The target is an HTH cro/C1-type domain-containing protein from Mycobacteriales. Its binding site lies toward the C-terminus, on two helical stretches and the loop between them.

Target sequence: MADFAARLNKLFETVHPPGRKPHTNAEVAAALTASGHPISKPYLSQLRSGQRTNPSDETVAALAKFFKVKPDYFFNDIYAAKIDHDLELLAQLQGYGLRRLSSRAFDLSEESQNLLTSMAEKLRASEGLPEIPPDGTE

Starting design, a helical minibinder of 89 residues: SSSRFLEALVGIVKIFAALADSEDPVGDAEALLEKYKDAMIPELISALSSAIEKFRDALDAGASDEELKEIIKKGFHESLLIQQKEMNQ

Predicted complex (target, then binder):
Amino acid sequence: MADFAARLNKLFETVHPPGRKPHTNAEVAAALTASGHPISKPYLSQLRSGQRTNPSDETVAALAKFFKVKPDYFFNDIYAAKIDHDLELLAQLQGYGLRRLSSRAFDLSEESQNLLTSMAEKLRASEGLPEIPPDGTE
Amino acid sequence: SSSRFLEALVGIVKIFAALADSEDPVGDAEALLEKYKDAMIPELISALSSAIEKFRDALDAGASDEELKEIIKKGFHESLLIQQKEMNQ
Repeated sequence: MADFAARLNKLFETVHPPGRKPHTNAEVAAALTASGHPISKPYLSQLRSGQRTNPSDETVAALAKFFKVKPDYFFNDIYAAKIDHDLELLAQLQGYGLRRLSSRAFDLSEESQNLLTSMAEKLRASEGLPEIPPDGTE
Repeated sequence: SSSRFLEALVGIVKIFAALADSEDPVGDAEALLEKYKDAMIPELISALSSAIEKFRDALDAGASDEELKEIIKKGFHESLLIQQKEMNQ
């Protein structure tokens, strides 16, 4: 059975624009409030710690919309596993393997780099997947 | 479908990274091809195998670093073009 707090924390840790830090509770609460779904920073903290386990359907939908995933991510283990796997693959495409290929004095042509990033971005967009930072680990 | 396509792209990147930056370039690249080949179309598998073999032959012949880099650059680009065709179907 999926743990809502664990799935929510995975999104906070994984889903944020490249070159930016992970979203804070304050940022997410402000974004939801600005979109018409008021939520307090303390309530969001309680959801993430597991102190609150029964968020409304509206709260779930608003969080899912912010992170650009379906609400099923929080409750469907098969769907969540697929999303987590695809996000990991995208992180790898942006991250350690490409950096190693480039950094060992093997300057990729601009054409090859554009081709790779175009395909990865086209797939991300067509699947409705959120933007993520490059994988920094080796 | 999209997971397999992404997996094939990851495989391409890792194979050429191993050729560029590994203590056992050919051995590591061959192992990576085996690991990822189930996500790849036969044309891509053949192109990757050919690039690895060209790299092996060049190493055995004492090729310069510049020659080895060219094999990697050309093989990487050709592999991406093959995968791009798969996306456009």

All structures and changes in binding here are predicted, not measured. Each mutant is made from the template, our best design so far, and compared with it. Changes are always in the binder.

Problem: Should we prioritize changing phenylalanine 76 to leucine and glutamine 84 to phenylalanine?

Solution: No; predicted binding falls sharply. In the template, these helix 4 residues touch the target: Phe76 at Leu101, Leu108 and Ser112, and Gln84 at Leu115 and Met119. The mutant yields no reliable complex, and we cannot blame either change alone.

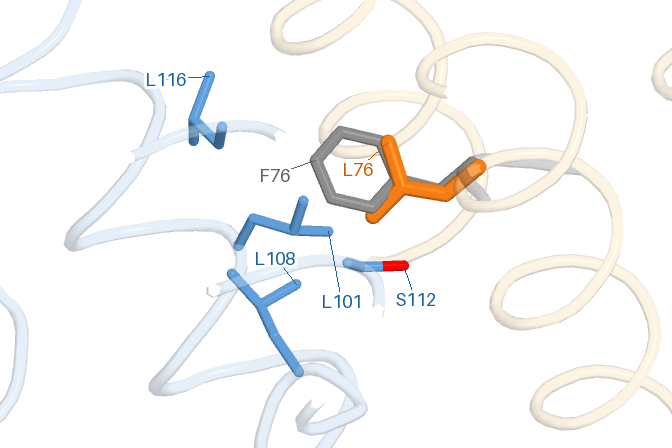
Phenylalanine 76 to leucine near the target's Leu101, Leu108 and Ser112, with the old side chain gray, the new one orange and target residues blue. These views use one predicted model apiece and draw its polar contacts as dashes; the description keeps to bonds found in a majority of the models.

Problem: Is methionine 87 to tyrosine favourable or unfavourable?

Solution: Strongly unfavourable, by prediction. Met87, on helix 4, lies against the target's Met119, Lys122 and Leu123. With tyrosine the binder has no dependable placement; perhaps a rigid ring cannot fit where a flexible chain does.

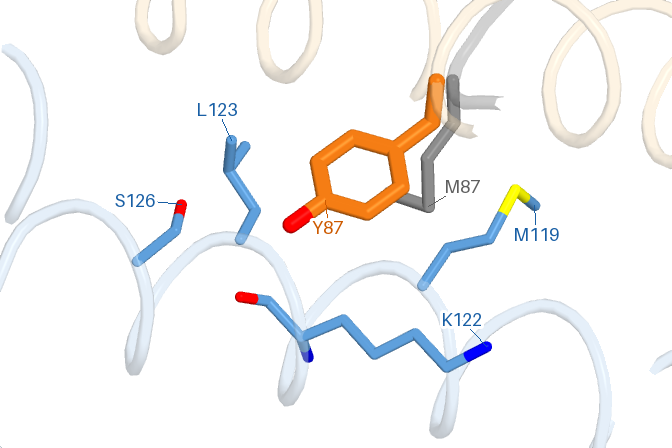
Methionine 87 to tyrosine near the target's Met119, Lys122 and Leu123.

Problem: What is your call on phenylalanine 5 to asparagine: keep, cut or indifferent?

Solution: Keep; modelled binding improves, and this becomes the template. On helix 1, Phe5 touches the target's Met119 and Leu123, while Asn5 retains only Leu123. The binder's Gln83 now reaches Met119, and its Ser2 hydrogen-bonds to the target's Ser126. Some packing disappears elsewhere, but losing the ring may let the binder settle better.

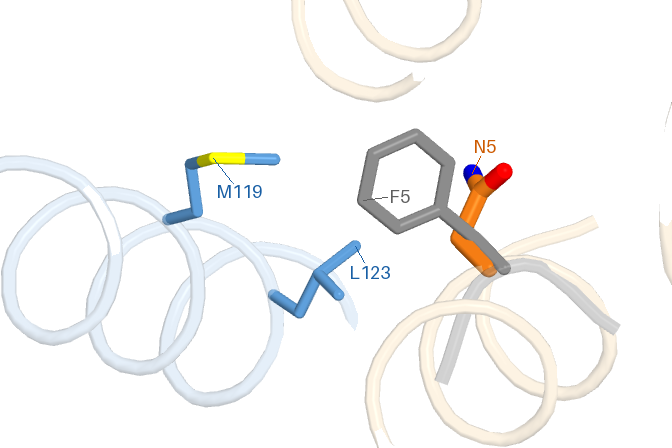
Phenylalanine 5 to asparagine beside the target's Met119 and Leu123.

Problem: Does glutamate 86 to valine hurt or help?

Solution: It hurts predicted binding. Neither side chain has a lasting contact with the target, so contacts do not explain this. Valine's lower helix propensity might unsettle helix 4.

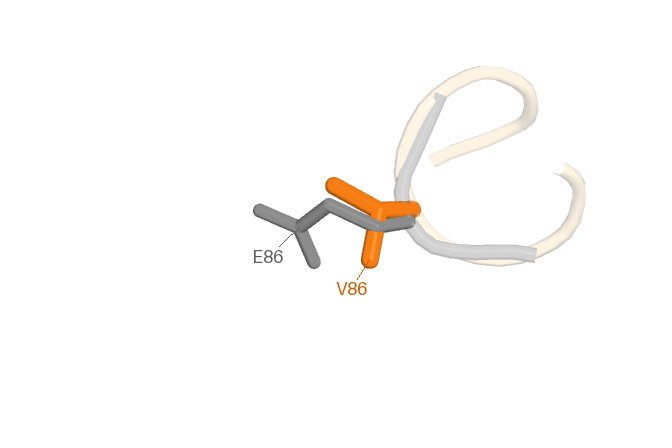
Glutamate 86 to valine, with no target residue near enough to draw.

Problem: If we change leucine 6 to asparagine, aspartate 21 to serine and glutamine 84 to lysine, does the binder hold on differently?

Solution: Yes, its computed hold is far weaker. Leu6, on helix 1, normally meets the target's Asp86, Leu89 and Leu123. The binder's loop residue Asp21 forms a salt bridge with the target's Arg100, and Gln84 touches Met119. No credible complex emerges, and lost hydrophobic packing or lost charge pairing could each contribute.

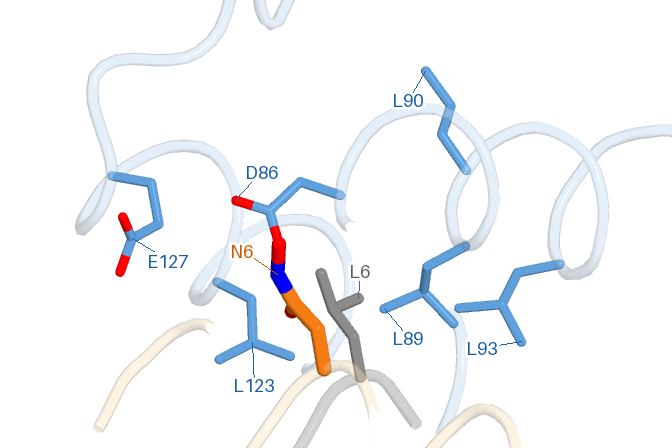
Leucine 6 to asparagine near the target's Asp86, Leu89 and Leu123.

Problem: Does changing leucine 6 to phenylalanine, leucine 9 to serine and lysine 14 to glutamate deserve priority?

Solution: No; expected binding drops steeply. Along helix 1, Leu6 and Leu9 cover a largely hydrophobic patch including the target's Leu89, Leu93 and Met119, while Lys14 hydrogen-bonds to its Gln92. Bulk, polarity and charge all change together, leaving no trustworthy structure to separate their effects.

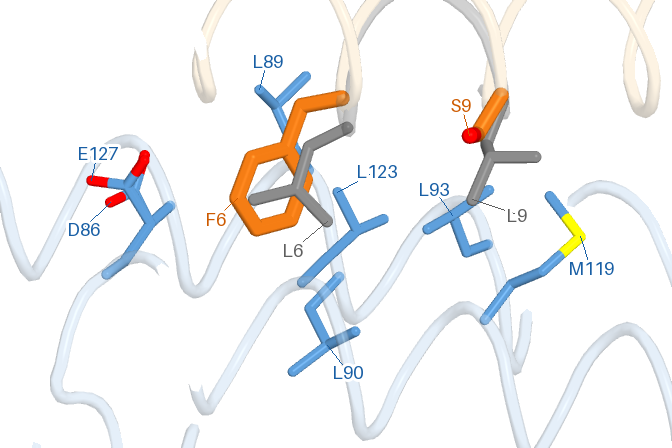
Leucine 6 to phenylalanine and leucine 9 to serine near the target's Leu89, Leu93, Met119 and Leu123.

Problem: Is lysine 14 to isoleucine favourable for binding?

Solution: It is predicted to be unfavourable. Lys14 hydrogen-bonds to the target's Gln92 and rests on its Tyr96, whereas Ile14 merely grazes its Gly97. Lysine's reach and polar tip probably both matter.

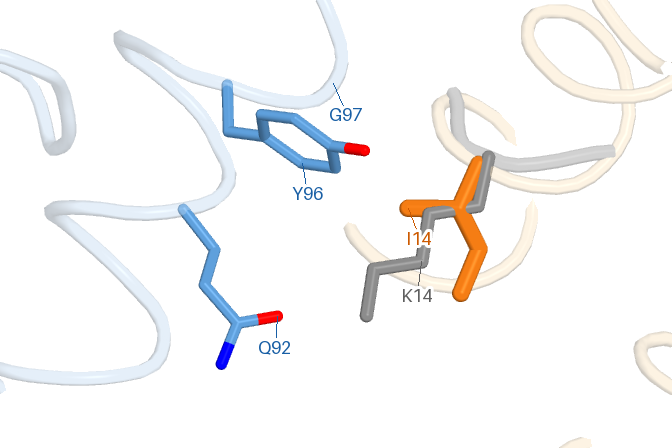
Lysine 14 to isoleucine near the target's Gln92, Tyr96 and Gly97.

Problem: Do we keep or cut valine 13 to methionine, alanine 20 to glycine and lysine 73 to glutamate, taken together?

Solution: Keep; predicted binding improves, and all three enter the template. On helix 1, residue 13 trades the target's Tyr96 and Leu116 for Gln92 and Leu93, and Gly20 only brushes the target's Phe106, where alanine packed. On helix 4, Glu73 gives up lysine's salt bridge to the target's Asp107. This mutant alone cannot assign the credit.

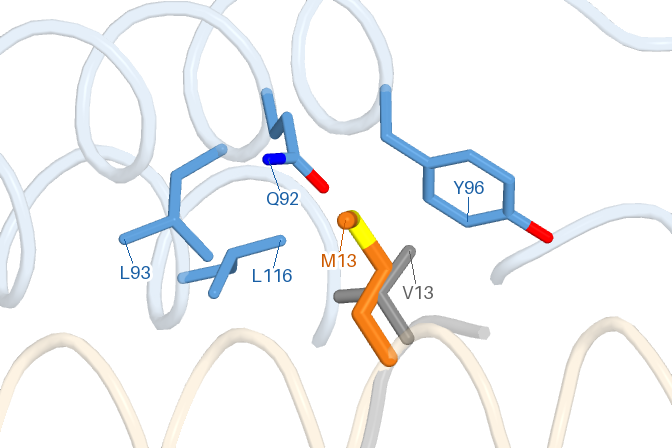
Valine 13 to methionine among the target's Gln92, Leu93, Tyr96 and Leu116.

Problem: Does serine 2 to arginine help or hurt?

Solution: It hurts in the model. Ser2, at the start of helix 1, hydrogen-bonds to the target's Glu127. Arg2 instead touches the target's Leu123 and forms a salt bridge with its Asp86, which apparently does not compensate.

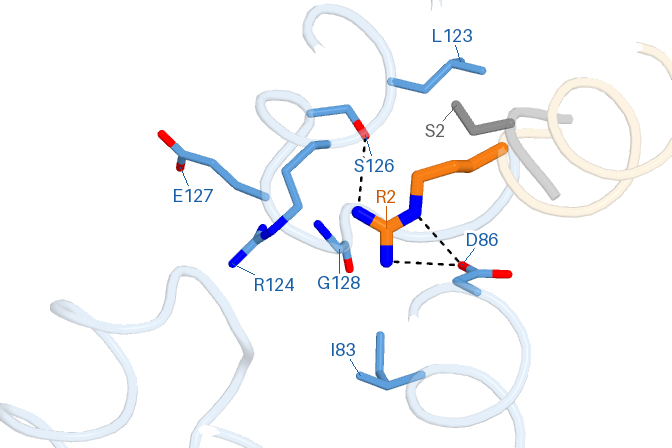
Serine 2 to arginine near the target's Asp86, Leu123 and Glu127.

Problem: If we change serine 2 to glutamine, does the hold differ?

Solution: Not really; predicted binding is about the same, and Ser2 stays. Gln2 still lies against the target's Glu127 and hydrogen-bonds to neighbouring Ser126. An uncharged polar residue that stays near this helix end seems sufficient.

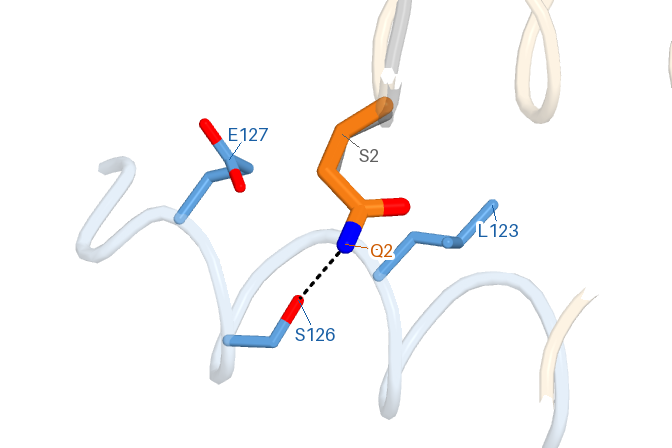
Serine 2 to glutamine beside the target's Ser126 and Glu127.

Problem: Should we prioritize changing methionine 13 back to valine?

Solution: No; computed binding falls. Valine keeps the target's Leu93 and exchanges Gln92 for Gly97 and Leu116, while the binder's Lys69 loses its hold on the target's Ala105. This reversal isolates methionine as a contributor, perhaps because its long, flexible chain adapts better to the surface.

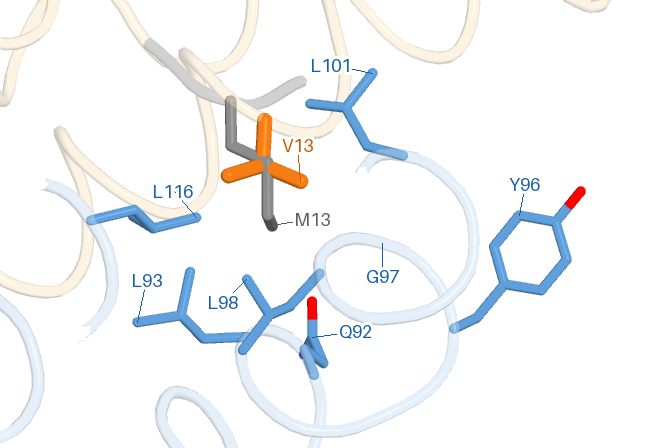
Methionine 13 to valine near the target's Gln92, Leu93, Gly97 and Leu116.

Problem: Is asparagine 5 to aspartate, with leucine 80 to alanine, favourable or unfavourable?

Solution: Unfavourable, as modelled. Asp5 still touches the target's Leu123. On helix 4, Leu80 spans the target's Leu115, Leu116 and Met119, but alanine reaches only Leu115. The binder's Asp21 also loses a salt bridge to the target's Arg104. Reduced packing is a plausible cause, though the new charge may matter too.

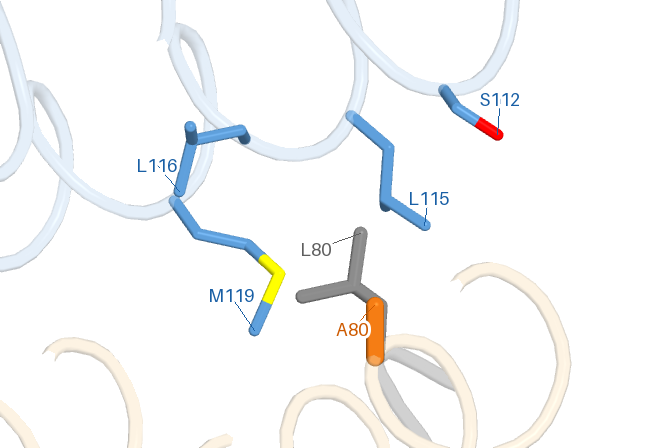
Leucine 80 to alanine facing the target's Leu115, Leu116 and Met119.

Problem: What is your call on glycine 20 to lysine with leucine 80 to proline?

Solution: Cut; predicted binding is much worse. Lys20 gains hydrogen bonds to the target's Leu101 and Arg104 and lies against its Phe106 and Asp107, but Pro80 keeps only the target's Met119. Proline lacks the backbone hydrogen a helix needs and may distort helix 4, although its effect is not isolated.

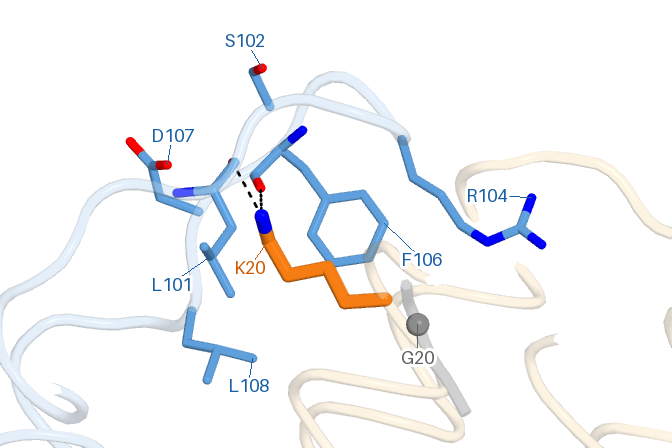
Glycine 20 to lysine near the target's Leu101, Arg104, Phe106 and Asp107.

Problem: Does changing glutamate 7 to leucine, isoleucine 72 to glutamate and glutamate 73 to isoleucine hurt or help?

Solution: It hurts predicted binding badly. Leu7, on helix 1, packs against the target's His85 and Leu89, which glutamate only skims, and Ile73 finds the target's Leu108. On helix 4, residue 72 abandons the target's Phe106 for a salt bridge with Arg104, which the binder's Asp21 loses. Disturbing these loop contacts may outweigh the added packing.

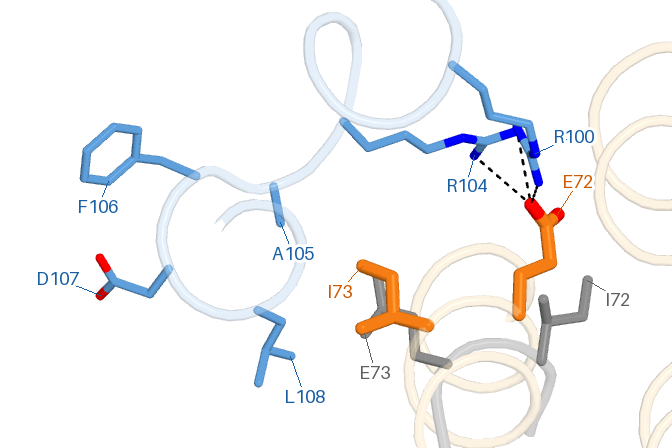
Isoleucine 72 to glutamate and glutamate 73 to isoleucine near the target's Arg104, Phe106 and Leu108.

Problem: With asparagine 5 to aspartate, leucine 6 to isoleucine and valine 10 to isoleucine, does the binder hold on differently?

Solution: Yes, it is expected to lose much of its hold. In the template, these helix 1 residues together cover the target's Leu89, Leu90, Leu93 and Leu123. The mutant has no convincing placement. Altered side-chain shape could be responsible, as could charge beside the leucines.

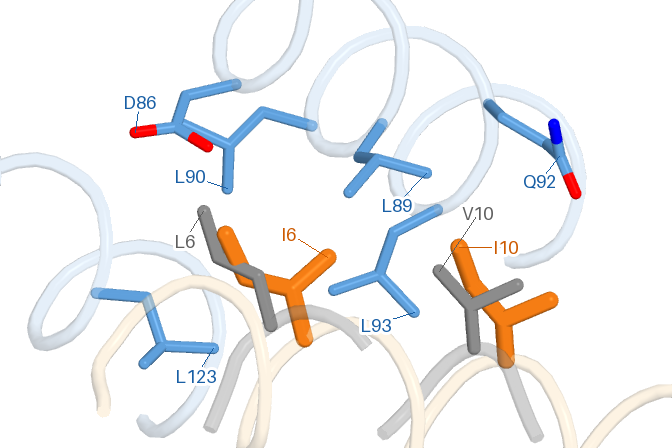
Leucine 6 to isoleucine and valine 10 to isoleucine near the target's Leu89, Leu90, Leu93 and Leu123.

Problem: Should we prioritize isoleucine 72 to asparagine with phenylalanine 76 to threonine?

Solution: Yes; predicted binding rises, and both join the template. Asn72 keeps isoleucine's contact with the target's Phe106 and adds a hydrogen bond to the backbone of its Ala105. Thr76 leaves the target's Leu108 and Ser112 for Phe106. The binder's Met13 now takes up Leu108, and its Phe16 meets Phe106. Together, the changes seem to let the target's loop nestle between helices 1 and 4.

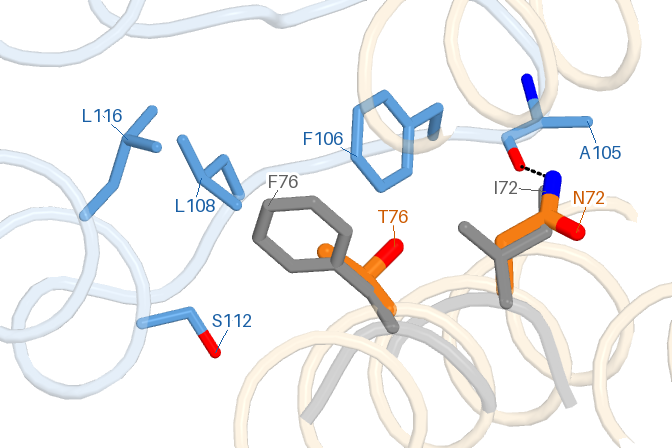
Isoleucine 72 to asparagine and phenylalanine 76 to threonine near the target's Ala105, Phe106 and Leu108.

Problem: Is leucine 6 to phenylalanine, on its own, favourable or unfavourable?

Solution: Unfavourable, by prediction. The ring keeps leucine's partners and adds the target's Leu93 and Leu129. However, the binder's Gly20 loses a backbone hydrogen bond to the target's Ala105, and Thr76 slips off Phe106. Extra bulk here may shift the binder away from its fit at the loop.

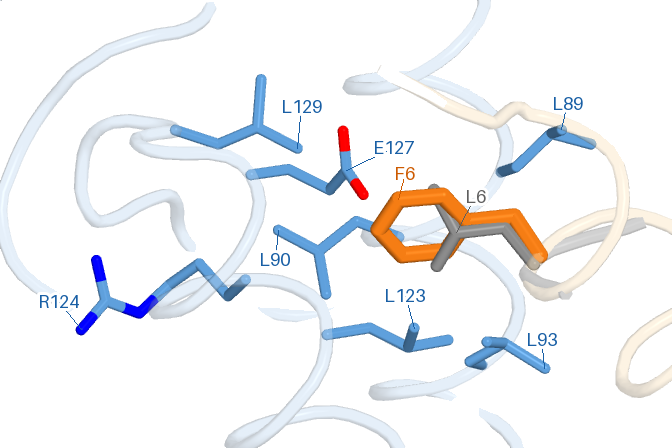
Leucine 6 to phenylalanine near the target's Leu89, Leu93, Leu123 and Leu129.

The best design carries Asn5, Met13, Gly20, Asn72, Glu73 and Thr76. It is predicted to bind far better than the start, with a confidently modelled interface.

Final sequence: SSSRNLEALVGIMKIFAALGDSEDPVGDAEALLEKYKDAMIPELISALSSAIEKFRDALDAGASDEELKEINEKGTHESLLIQQKEMNQ

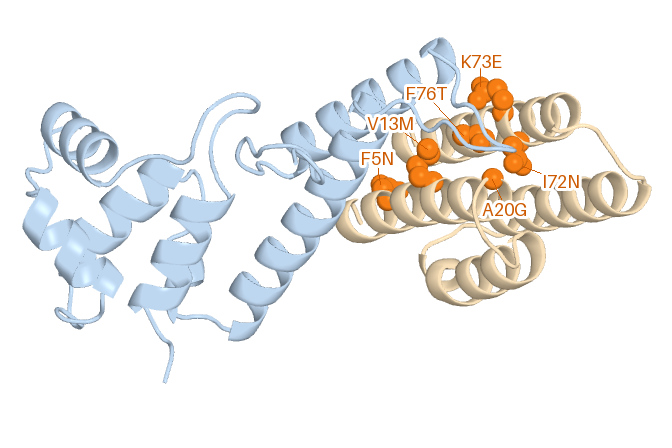
The final complex, with the target pale blue, the binder pale orange and side chains that differ from the start as orange spheres.

What does this target want? Against its helices, the predictions favor aliphatic side chains on the binder: Leu6, Leu9, Val10 and Met13 on helix 1, and Leu80 and Met87 on helix 4. At the edges, they favor asparagine over phenylalanine at 5, serine or glutamine at 2, and Lys14 reaching the target's Gln92.

At the target's loop, they favor a combination of small and polar binder residues, whose separate contributions are untested. Gly20 and Asn72 hydrogen-bond to the target's Ala105 backbone, Thr76 joins Phe16 against its Phe106, and Glu73 ends up hydrogen-bonded to its Ser109 and Ser112.

The predictions argue against aromatic rings at binder positions 6 and 87, arginine at 2, isoleucine at 14, valine at 86 and, less certainly, alanine or proline at 80. Judge an added contact by what it costs across the rest of the interface.